Swaps in a minibinder against an IrrE N-terminal-like protein

The target is an IrrE N-terminal-like domain-containing protein from Eubacteriales.

Target sequence: MTTTESLLDLIEQNNIEVYLGSMPAAKSASANIGDDYYIALDEQSLESTAEARCRLAHEAGHCITGSFYNLYAPLDRRSKHERRADKWAVKKLIPKDELETQLRQGLEPYELAEYFNVTENYIHKAIEFYFECGMS

Starting minibinder: MLSEEEEEEELEKFKKLKKFNFGSVPKITLEDFEDEDDDDEEDESIKEILRKIRNNNFSIFDDEEGLDIPEKYNSFLNFVAFILEKREQ

The predicted pose of the binder on its target:
Amino acid sequence: MTTTESLLDLIEQNNIEVYLGSMPAAKSASANIGDDYYIALDEQSLESTAEARCRLAHEAGHCITGSFYNLYAPLDRRSKHERRADKWAVKKLIPKDELETQLRQGLEPYELAEYFNVTENYIHKAIEFYFECGMS
Amino acid sequence: MLSEEEEEEELEKFKKLKKFNFGSVPKITLEDFEDEDDDDEEDESIKEILRKIRNNNFSIFDDEEGLDIPEKYNSFLNFVAFILEKREQ
């Protein structure tokens, strides 16, 4: 089972519906309405399965961790929720032990992105998340 | 790590997802949503959609890219409107 298949199965099991369409100025979004969750993916995200995978995992992270905020939330609160969603997505897409193994092999960020089939931005987030305290 | 064949299989999984479009839902904007006491000139179907959005427990999520611009929220609001219409079926 691929990571994407595992992600889609998890989404189905958690009362989350995913839709694909065109969203000007947005690559993805998610919403909680009542007891239900919904994810929208922009069609341009499909130009790269790495991008699509990251967007899906990010929005799933919102739904599964309950990291929702409203239109009026302050930026610091929004940032906390976004980081929680990304943390969940990083753990799903980029397992720490496998990342450490590839880092020991000397892979550059672009090579890591290819290895995990994620964006370079997500590689940077993963490194920050897993090793932030290790830098001190 | 995905081979080219695995990449194509993965893409097909995304292409099988349910589709949405804004063609069946009136176009709404963040300004429409924030103006709770809209004037009498506004379309009644838009007013009803905005009322439904305001009356439901919902949250939005930033795609983390770029600035916090109105066009992003317009897309989100229209997606929520699409979902609310579907739930009534």
């Amino acid at each position: 089972m691929t990571t994407t298949e595992s992600l889609l199965d998890l989404i189905e099991q958690n009362n989350i519906e995913v839709y694909l369409g065109s969203m000007p100025a947005a690559k993805s979004a998610s919403a909680n309405i009542g007891d239900d969750y919904y994810i929208a993916l922009d069609e341009q995200s499909l130009e790269s399965t790495a991008e699509a995978r990251c967007r899906l995992a990010h929005e799933a992270g919102h739904c599964i961790t309950g990291s929702f905020y409203n239109l009026y939330a302050p930026l610091d609160r929004r940032s906390k929720h976004e980081r929680r969603a990304d943390k969940w997505a990083v753990k799903k897409l980029i397992p720490k032990d496998e990342l450490e193994t590839q880092l020991r092999q000397g892979l550059e960020p672009y090579e890591l992105a290819e290895y995990f089939n994620v964006t370079e931005n997500y590689i940077h987030k993963a490194i920050e998340f897993y090793f932030e305290c290790g830098m001190s | 790590m995905l081979s080219e064949e695995e990449e194509e299989e993965e893409l097909e999984k995304f292409k099988k997802l349910k589709k949405f479009n804004f063609g069946s839902v009136p176009k709404i904007t963040l300004e429409d949503f924030e103006d709770e006491d809209d004037d009498d000139e506004e379309d009644e179907s838009i007013k009803e959609i905005l009322r439904k959005i305001r009356n439901n427990n919902f949250s939005i999520f930033d795609d983390e890219e770029g600035l916090d611009i109105p066009e992003k929220y317009n897309s989100f609001l229209n997606f929520v409107a699409f979902i609310l219409e579907k739930r009534e079926q």

All structures here are computed, and every binding outcome is a prediction drawn from them, not a measurement.

Trial 1. K19W+R87W is a poorer predicted binder than the starting design, which remains the parent sequence. In a binder loop, W19 keeps the lysine's contact with target L20 and reaches G21 and E43. In helix 4, W87 still hydrogen-bonds to target Y38 but cannot form the arginine's salt bridge with D36. Both swaps remove positive charge near acidic target residues, which may outweigh the added packing.

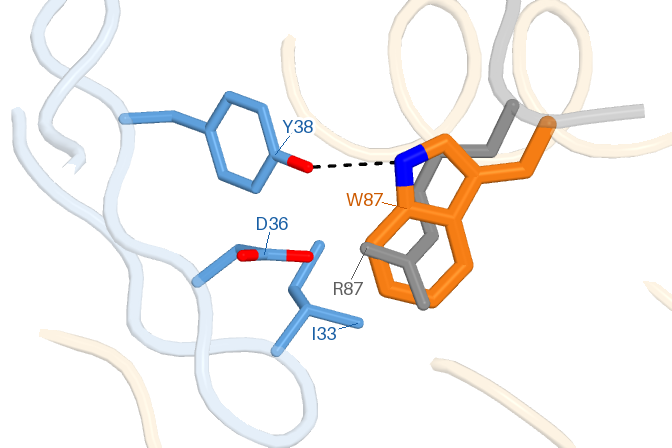
R87W beside target I33, D36 and Y38, with the old side chain gray, the new one orange and target residues blue. Dashes in these pictures mark polar contacts in a single prediction; the discussion ignores those that don't recur across predictions.

Trial 2. F14W+L84K gives a much poorer predicted binder. F14, in the binder's first helix, sits in a largely nonpolar pocket formed by target T4, L41, L46, A52 and L56. The larger tryptophan gains R53 but loses L46. In helix 4, K84 still meets target I33, now bringing a charge to a hydrophobic contact. Either a strained pocket fit or the misplaced charge could explain the drop.

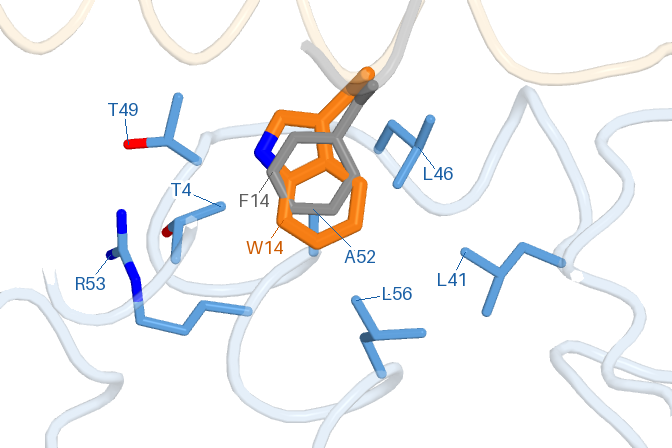
F14W among target T4, L41, L46, A52, R53 and L56.

Trial 3. With K15R+F20K, the design is a poorer predicted binder. Binder position 15 only grazes the target with either side chain. The loop residue F20, however, spreads across target Y19 through M23 and A40, whereas lysine keeps just the Y19 contact and the backbone hydrogen bond to L20. Binder F22 moves onto target G21 and M23, but the lost hydrophobic cover remains the likelier cause.

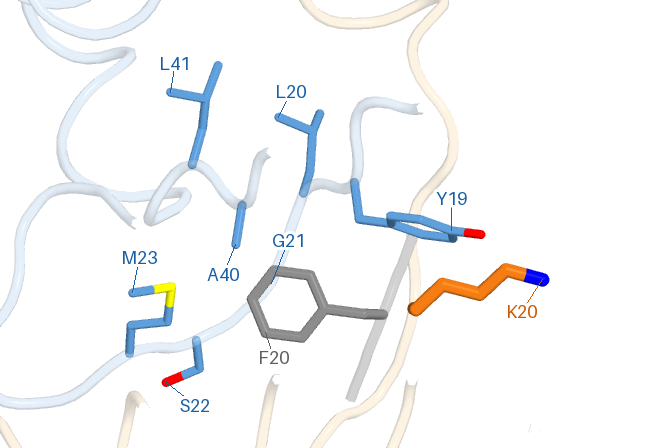
F20K near target Y19 through M23 and A40.

Trial 4. F58M+D63E leaves predicted binding about the same, and the parent sequence stays. On the binder's strand, methionine takes over the phenylalanine's contact with target L71, suggesting that a ring is not required there. The loop residue at 63 stays acidic and at the fringe of the interface, near target R55.

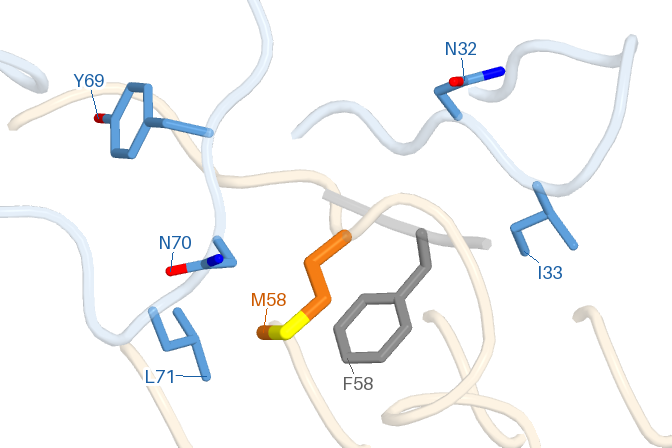
F58M with target N32, I33, Y69, N70 and L71.

Trial 5. F14Y+I83V is a comparable predicted binder and is not kept. Y14 retains target T4, L41, L46 and A52, losing L56 but hydrogen-bonding to the backbone of R53. The pocket seems to accept a phenyl ring whose added hydroxyl finds a partner. In helix 4, the shorter V83 lets go of target Y19 while holding I33 and Y38.

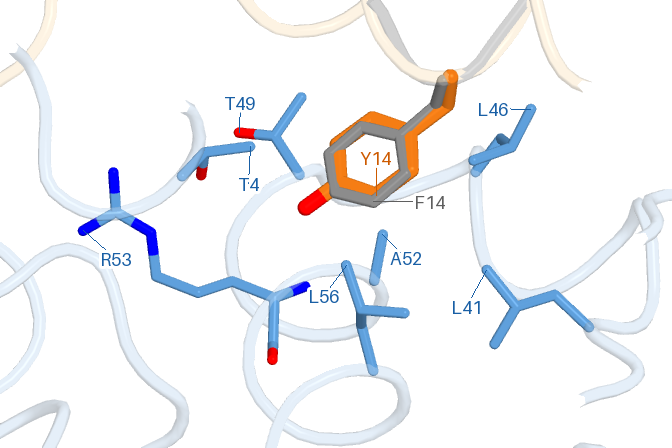
F14Y among target T4, L41, L46, A52, R53 and L56.

Trial 6. For S59N+F61W, predicted binding is essentially unchanged, so the parent sequence stands. Both positions lie on the binder's strand. N59 stays against target F68 and Y69 and adds a backbone hydrogen bond to N32. Where F61 made only glancing contacts, W61 rests on target H62 and Y69 and pairs its backbone with S30. Binder R87 loses its hydrogen bond to target Y38, and the closer strand pairing brings no net gain.

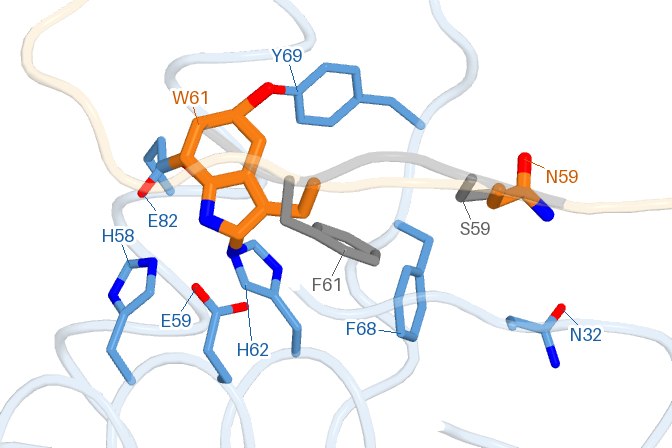
S59N and F61W near target N32, H62, F68 and Y69.

Trial 7. F14I+F33V makes a poorer predicted binder. Of the pocket that F14 fills, isoleucine reaches only target T4, and neighboring binder L11 loses target L46. In helix 2, V33 keeps target L71 but gives up Y72. Both swaps replace a ring with a shorter, branched side chain, so hydrophobicity without enough reach appears insufficient at one or both sites.

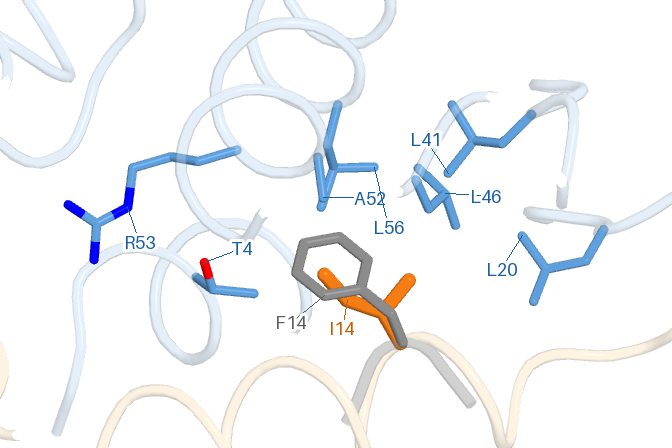
F14I with target T4, L41, L46, A52 and L56.

Trial 8. E7S+F79N is a much poorer predicted binder. The complex cannot be modelled reliably, so only the old contacts offer clues. E7, in helix 1, hydrogen-bonds to target T49 in the parent sequence, while F79, in helix 4, lies against target Y19, Y38, I39 and A40. A small polar amide would suit that aromatic and aliphatic surface badly, although the two swaps cannot be separated.

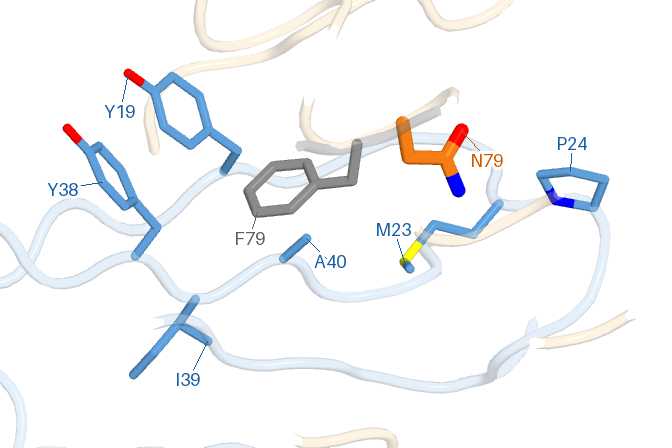
F79N with target Y19, Y38, I39 and A40.

Trial 9. K19R+F61A is a better predicted binder and becomes the parent sequence. R19 keeps the contact with target L20 and adds a salt bridge to E43, which suits arginine's long reach and broad charged group. A61 pairs its backbone with target S30 and settles against H62 and Y69, where F61 sat loosely. Tryptophan made those same contacts in trial 6 without a gain, so they alone may not explain the result. Binder E34 also picks up target Y72.

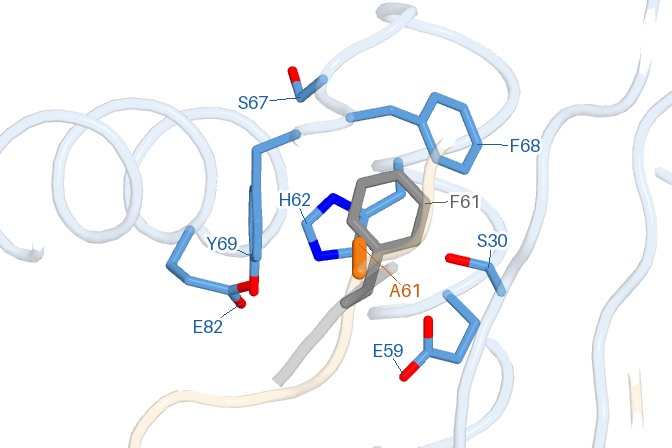
F61A near target S30, H62, F68 and Y69.

Trial 10. S59E+E65D binds about as well as the new parent sequence in the prediction and is set aside. E59 preserves the serine's backbone bond to target N32 and contact with F68, and adds Y69. In the following binder loop, the shorter D65 loses the glutamate's hydrogen bond to target N121. Either these differences are small or they offset each other.

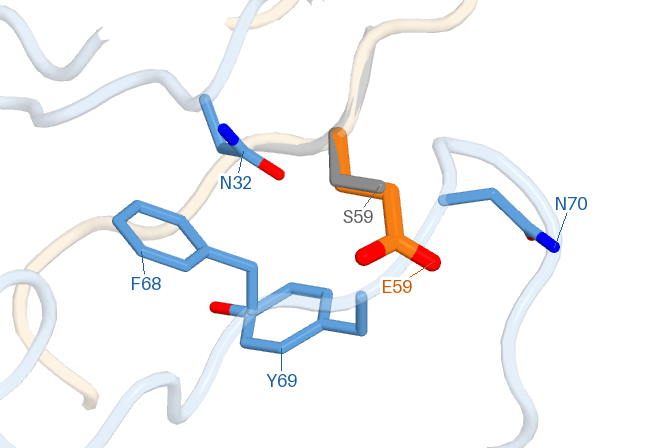
S59E beside target N32, F68, Y69 and N70.

Trial 11. Predicted binding holds steady with F20L+E64S, and neither swap is retained. Binder L20 loses target S22 and A40 but still covers Y19, L20, G21 and M23, with the backbone bond intact. Compared with the lysine of trial 3, this suggests that a sizeable nonpolar side chain is enough. Binder S64 gives up the glutamate's contacts with target S79 and E82 at no evident cost.

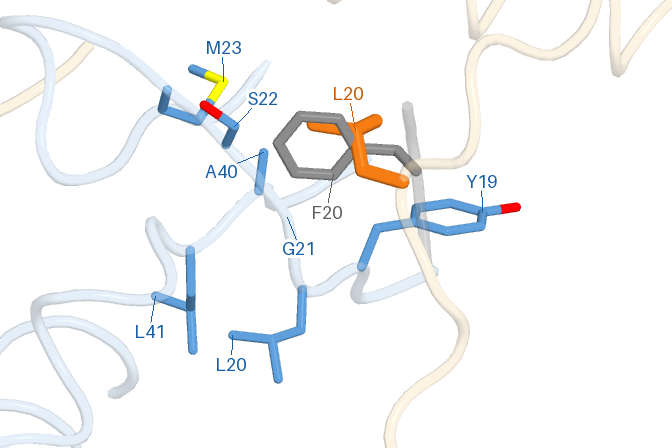
F20L against target Y19 through M23 and A40.

Trial 12. R19L+F20S yields a poorer predicted binder. L19 still touches target L20 but cannot form the salt bridge with E43. S20, like the earlier lysine, keeps only target Y19 and the backbone bond to L20. Binder F22 shifts onto target Y19, G21 and A40, apparently without making up for the combined loss of charge pairing and hydrophobic bulk.

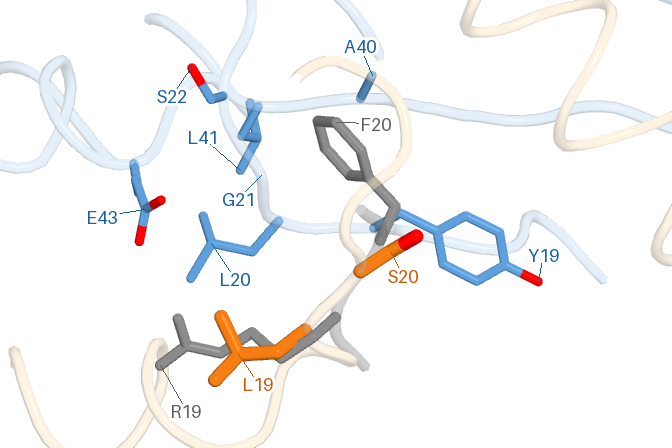
R19L and F20S near target Y19, L20, G21, A40 and E43.

Trial 13. K13L+S59L is neither a better nor a poorer predicted binder, and the parent sequence is kept. In helix 1, L13 stays against target T4 and E5 but loses the lysine's hydrogen bond to T2. On the strand, L59 keeps the backbone bond to target N32 and extends the serine's F68 contact to Y69 and N70. A gain at one site could be masking a loss at the other.

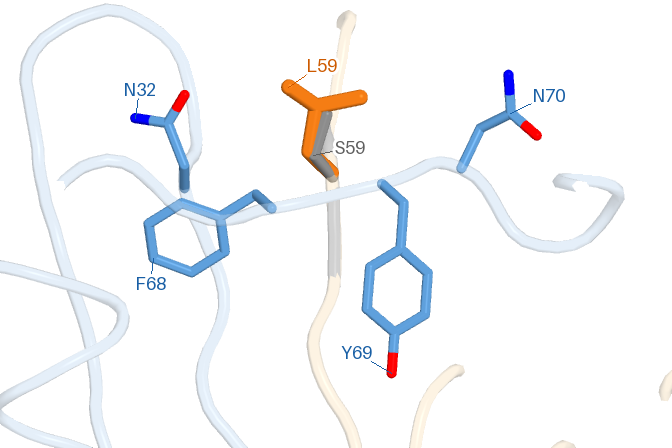
S59L beside target N32, F68, Y69 and N70.

Trial 14. E64L+F82W comes out level in predicted binding and is not adopted. Binder L64 trades a hydrogen bond to target S79 for packing along R78, S79 and E82. Together with trial 11, this points to a tolerant loop position. In helix 4, W82 meets target Y19 as the phenylalanine does, so either ring seems to serve.

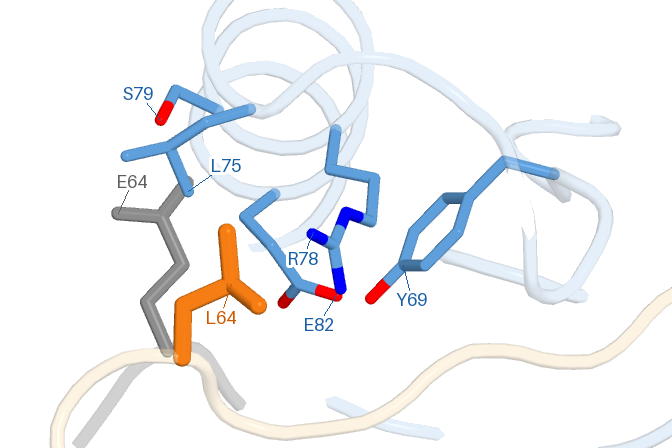
E64L near target R78, S79 and E82.

Trial 15. F58E+F82L is a much poorer predicted binder. In the parent sequence, F58 lies only lightly against target N32, I33 and L71. E58 instead makes a backbone bond to target Y69, and binder S59 now meets target H62, suggesting that the strand has slipped. L82 loses steady contact with target Y19. Since M58 and W82 were tolerated, the trouble may be a charge at 58, the missing ring at 82, or both.

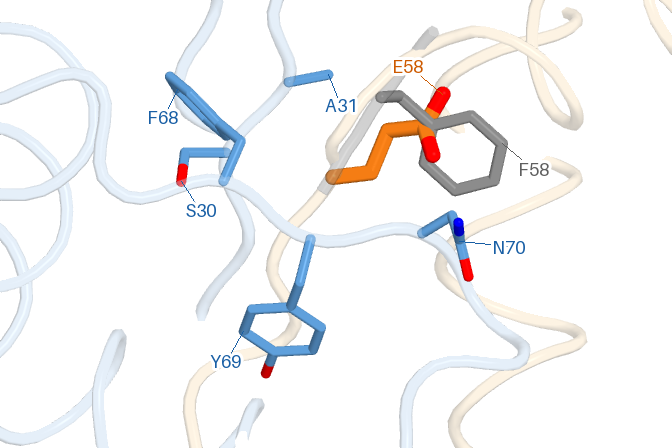
F58E near target S30, A31, F68, Y69 and N70, with the old binder laid onto the new pose.

Trial 16. R19M+L77Y produces a poorer predicted binder. Methionine keeps target L20 but loses the E43 salt bridge, and binder E34 leaves target Y72. In helix 4, Y77 contacts target L71 just as the leucine does. Every uncharged residue tried at 19 has appeared in a poorer design, which supports a role for positive charge, though each came with a second swap.

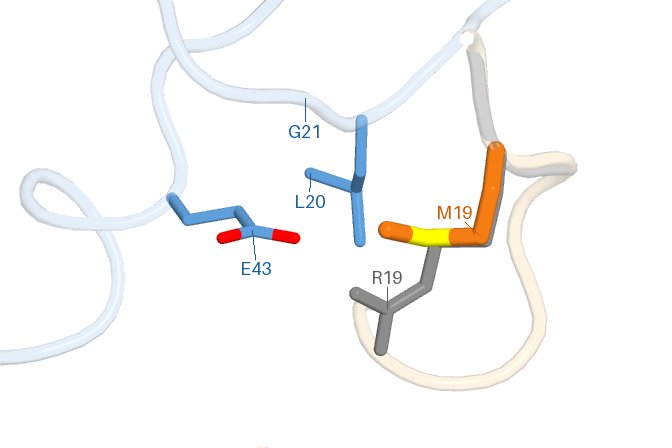
R19M with target L20, G21 and E43.

Trial 17. With S59L+D62I, the design is a better predicted binder and replaces the parent sequence. L59 again lies along target F68, Y69 and N70. Just past the binder's strand, D62 hydrogen-bonds to target Y69 but sits close to the like-charged E82. Isoleucine removes that repulsion, keeps the backbone bond to Y69 and nestles against target A26 and A29. Because S59L brought no net gain in trial 13, D62I plausibly contributes, but it is never tested alone.

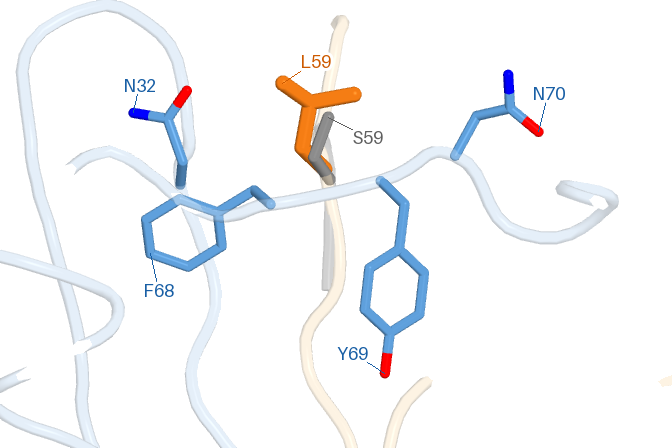
S59L next to target N32, F68, Y69 and N70.

The best design overall carries K19R+S59L+F61A+D62I. It is a better predicted binder than the start, with a confidently modelled interface.

Final minibinder: MLSEEEEEEELEKFKKLKRFNFGSVPKITLEDFEDEDDDDEEDESIKEILRKIRNNNFLIAIDEEGLDIPEKYNSFLNFVAFILEKREQ

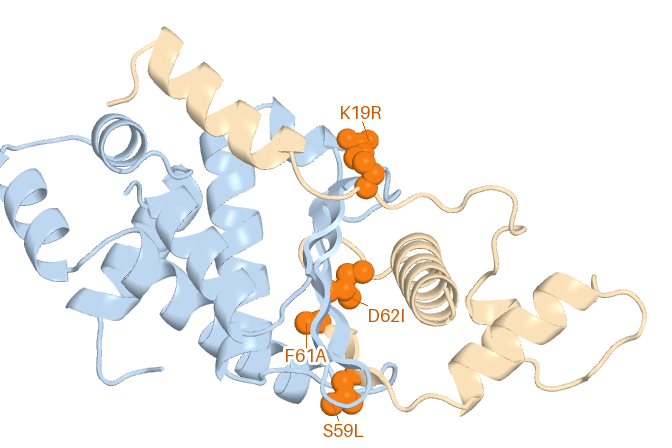
The whole final complex, with the target pale blue, the binder pale orange and the side chains that differ from the start as orange spheres.

The predictions favor a binder that covers several hydrophobic patches on this target, with the caveat that all swaps were tested in pairs. Binder position 14 suits phenylalanine or tyrosine in the pocket around target L46 and A52; designs with tryptophan or isoleucine there fare worse. Position 20 suits phenylalanine or leucine across the target's Y19 to G21 strand, and position 19 suits arginine facing target E43. In helix 4, the predictions favor keeping F79 against target Y38 through A40, and an aromatic residue at 82 against target Y19.

Along the binder's strand, they favor a nonpolar residue at 58 and backbone pairing from 59 and 61 to target N32 and S30. Position 59 accepts varied side chains, and the best combination has leucine there, alanine at 61 and isoleucine at 62, while loop position 64 is permissive. The predictions argue against polar or charged residues at binder 20, 58, 79 and 84, against removing the positive charge at 19, and against leaving an acid at 62 beside target E82.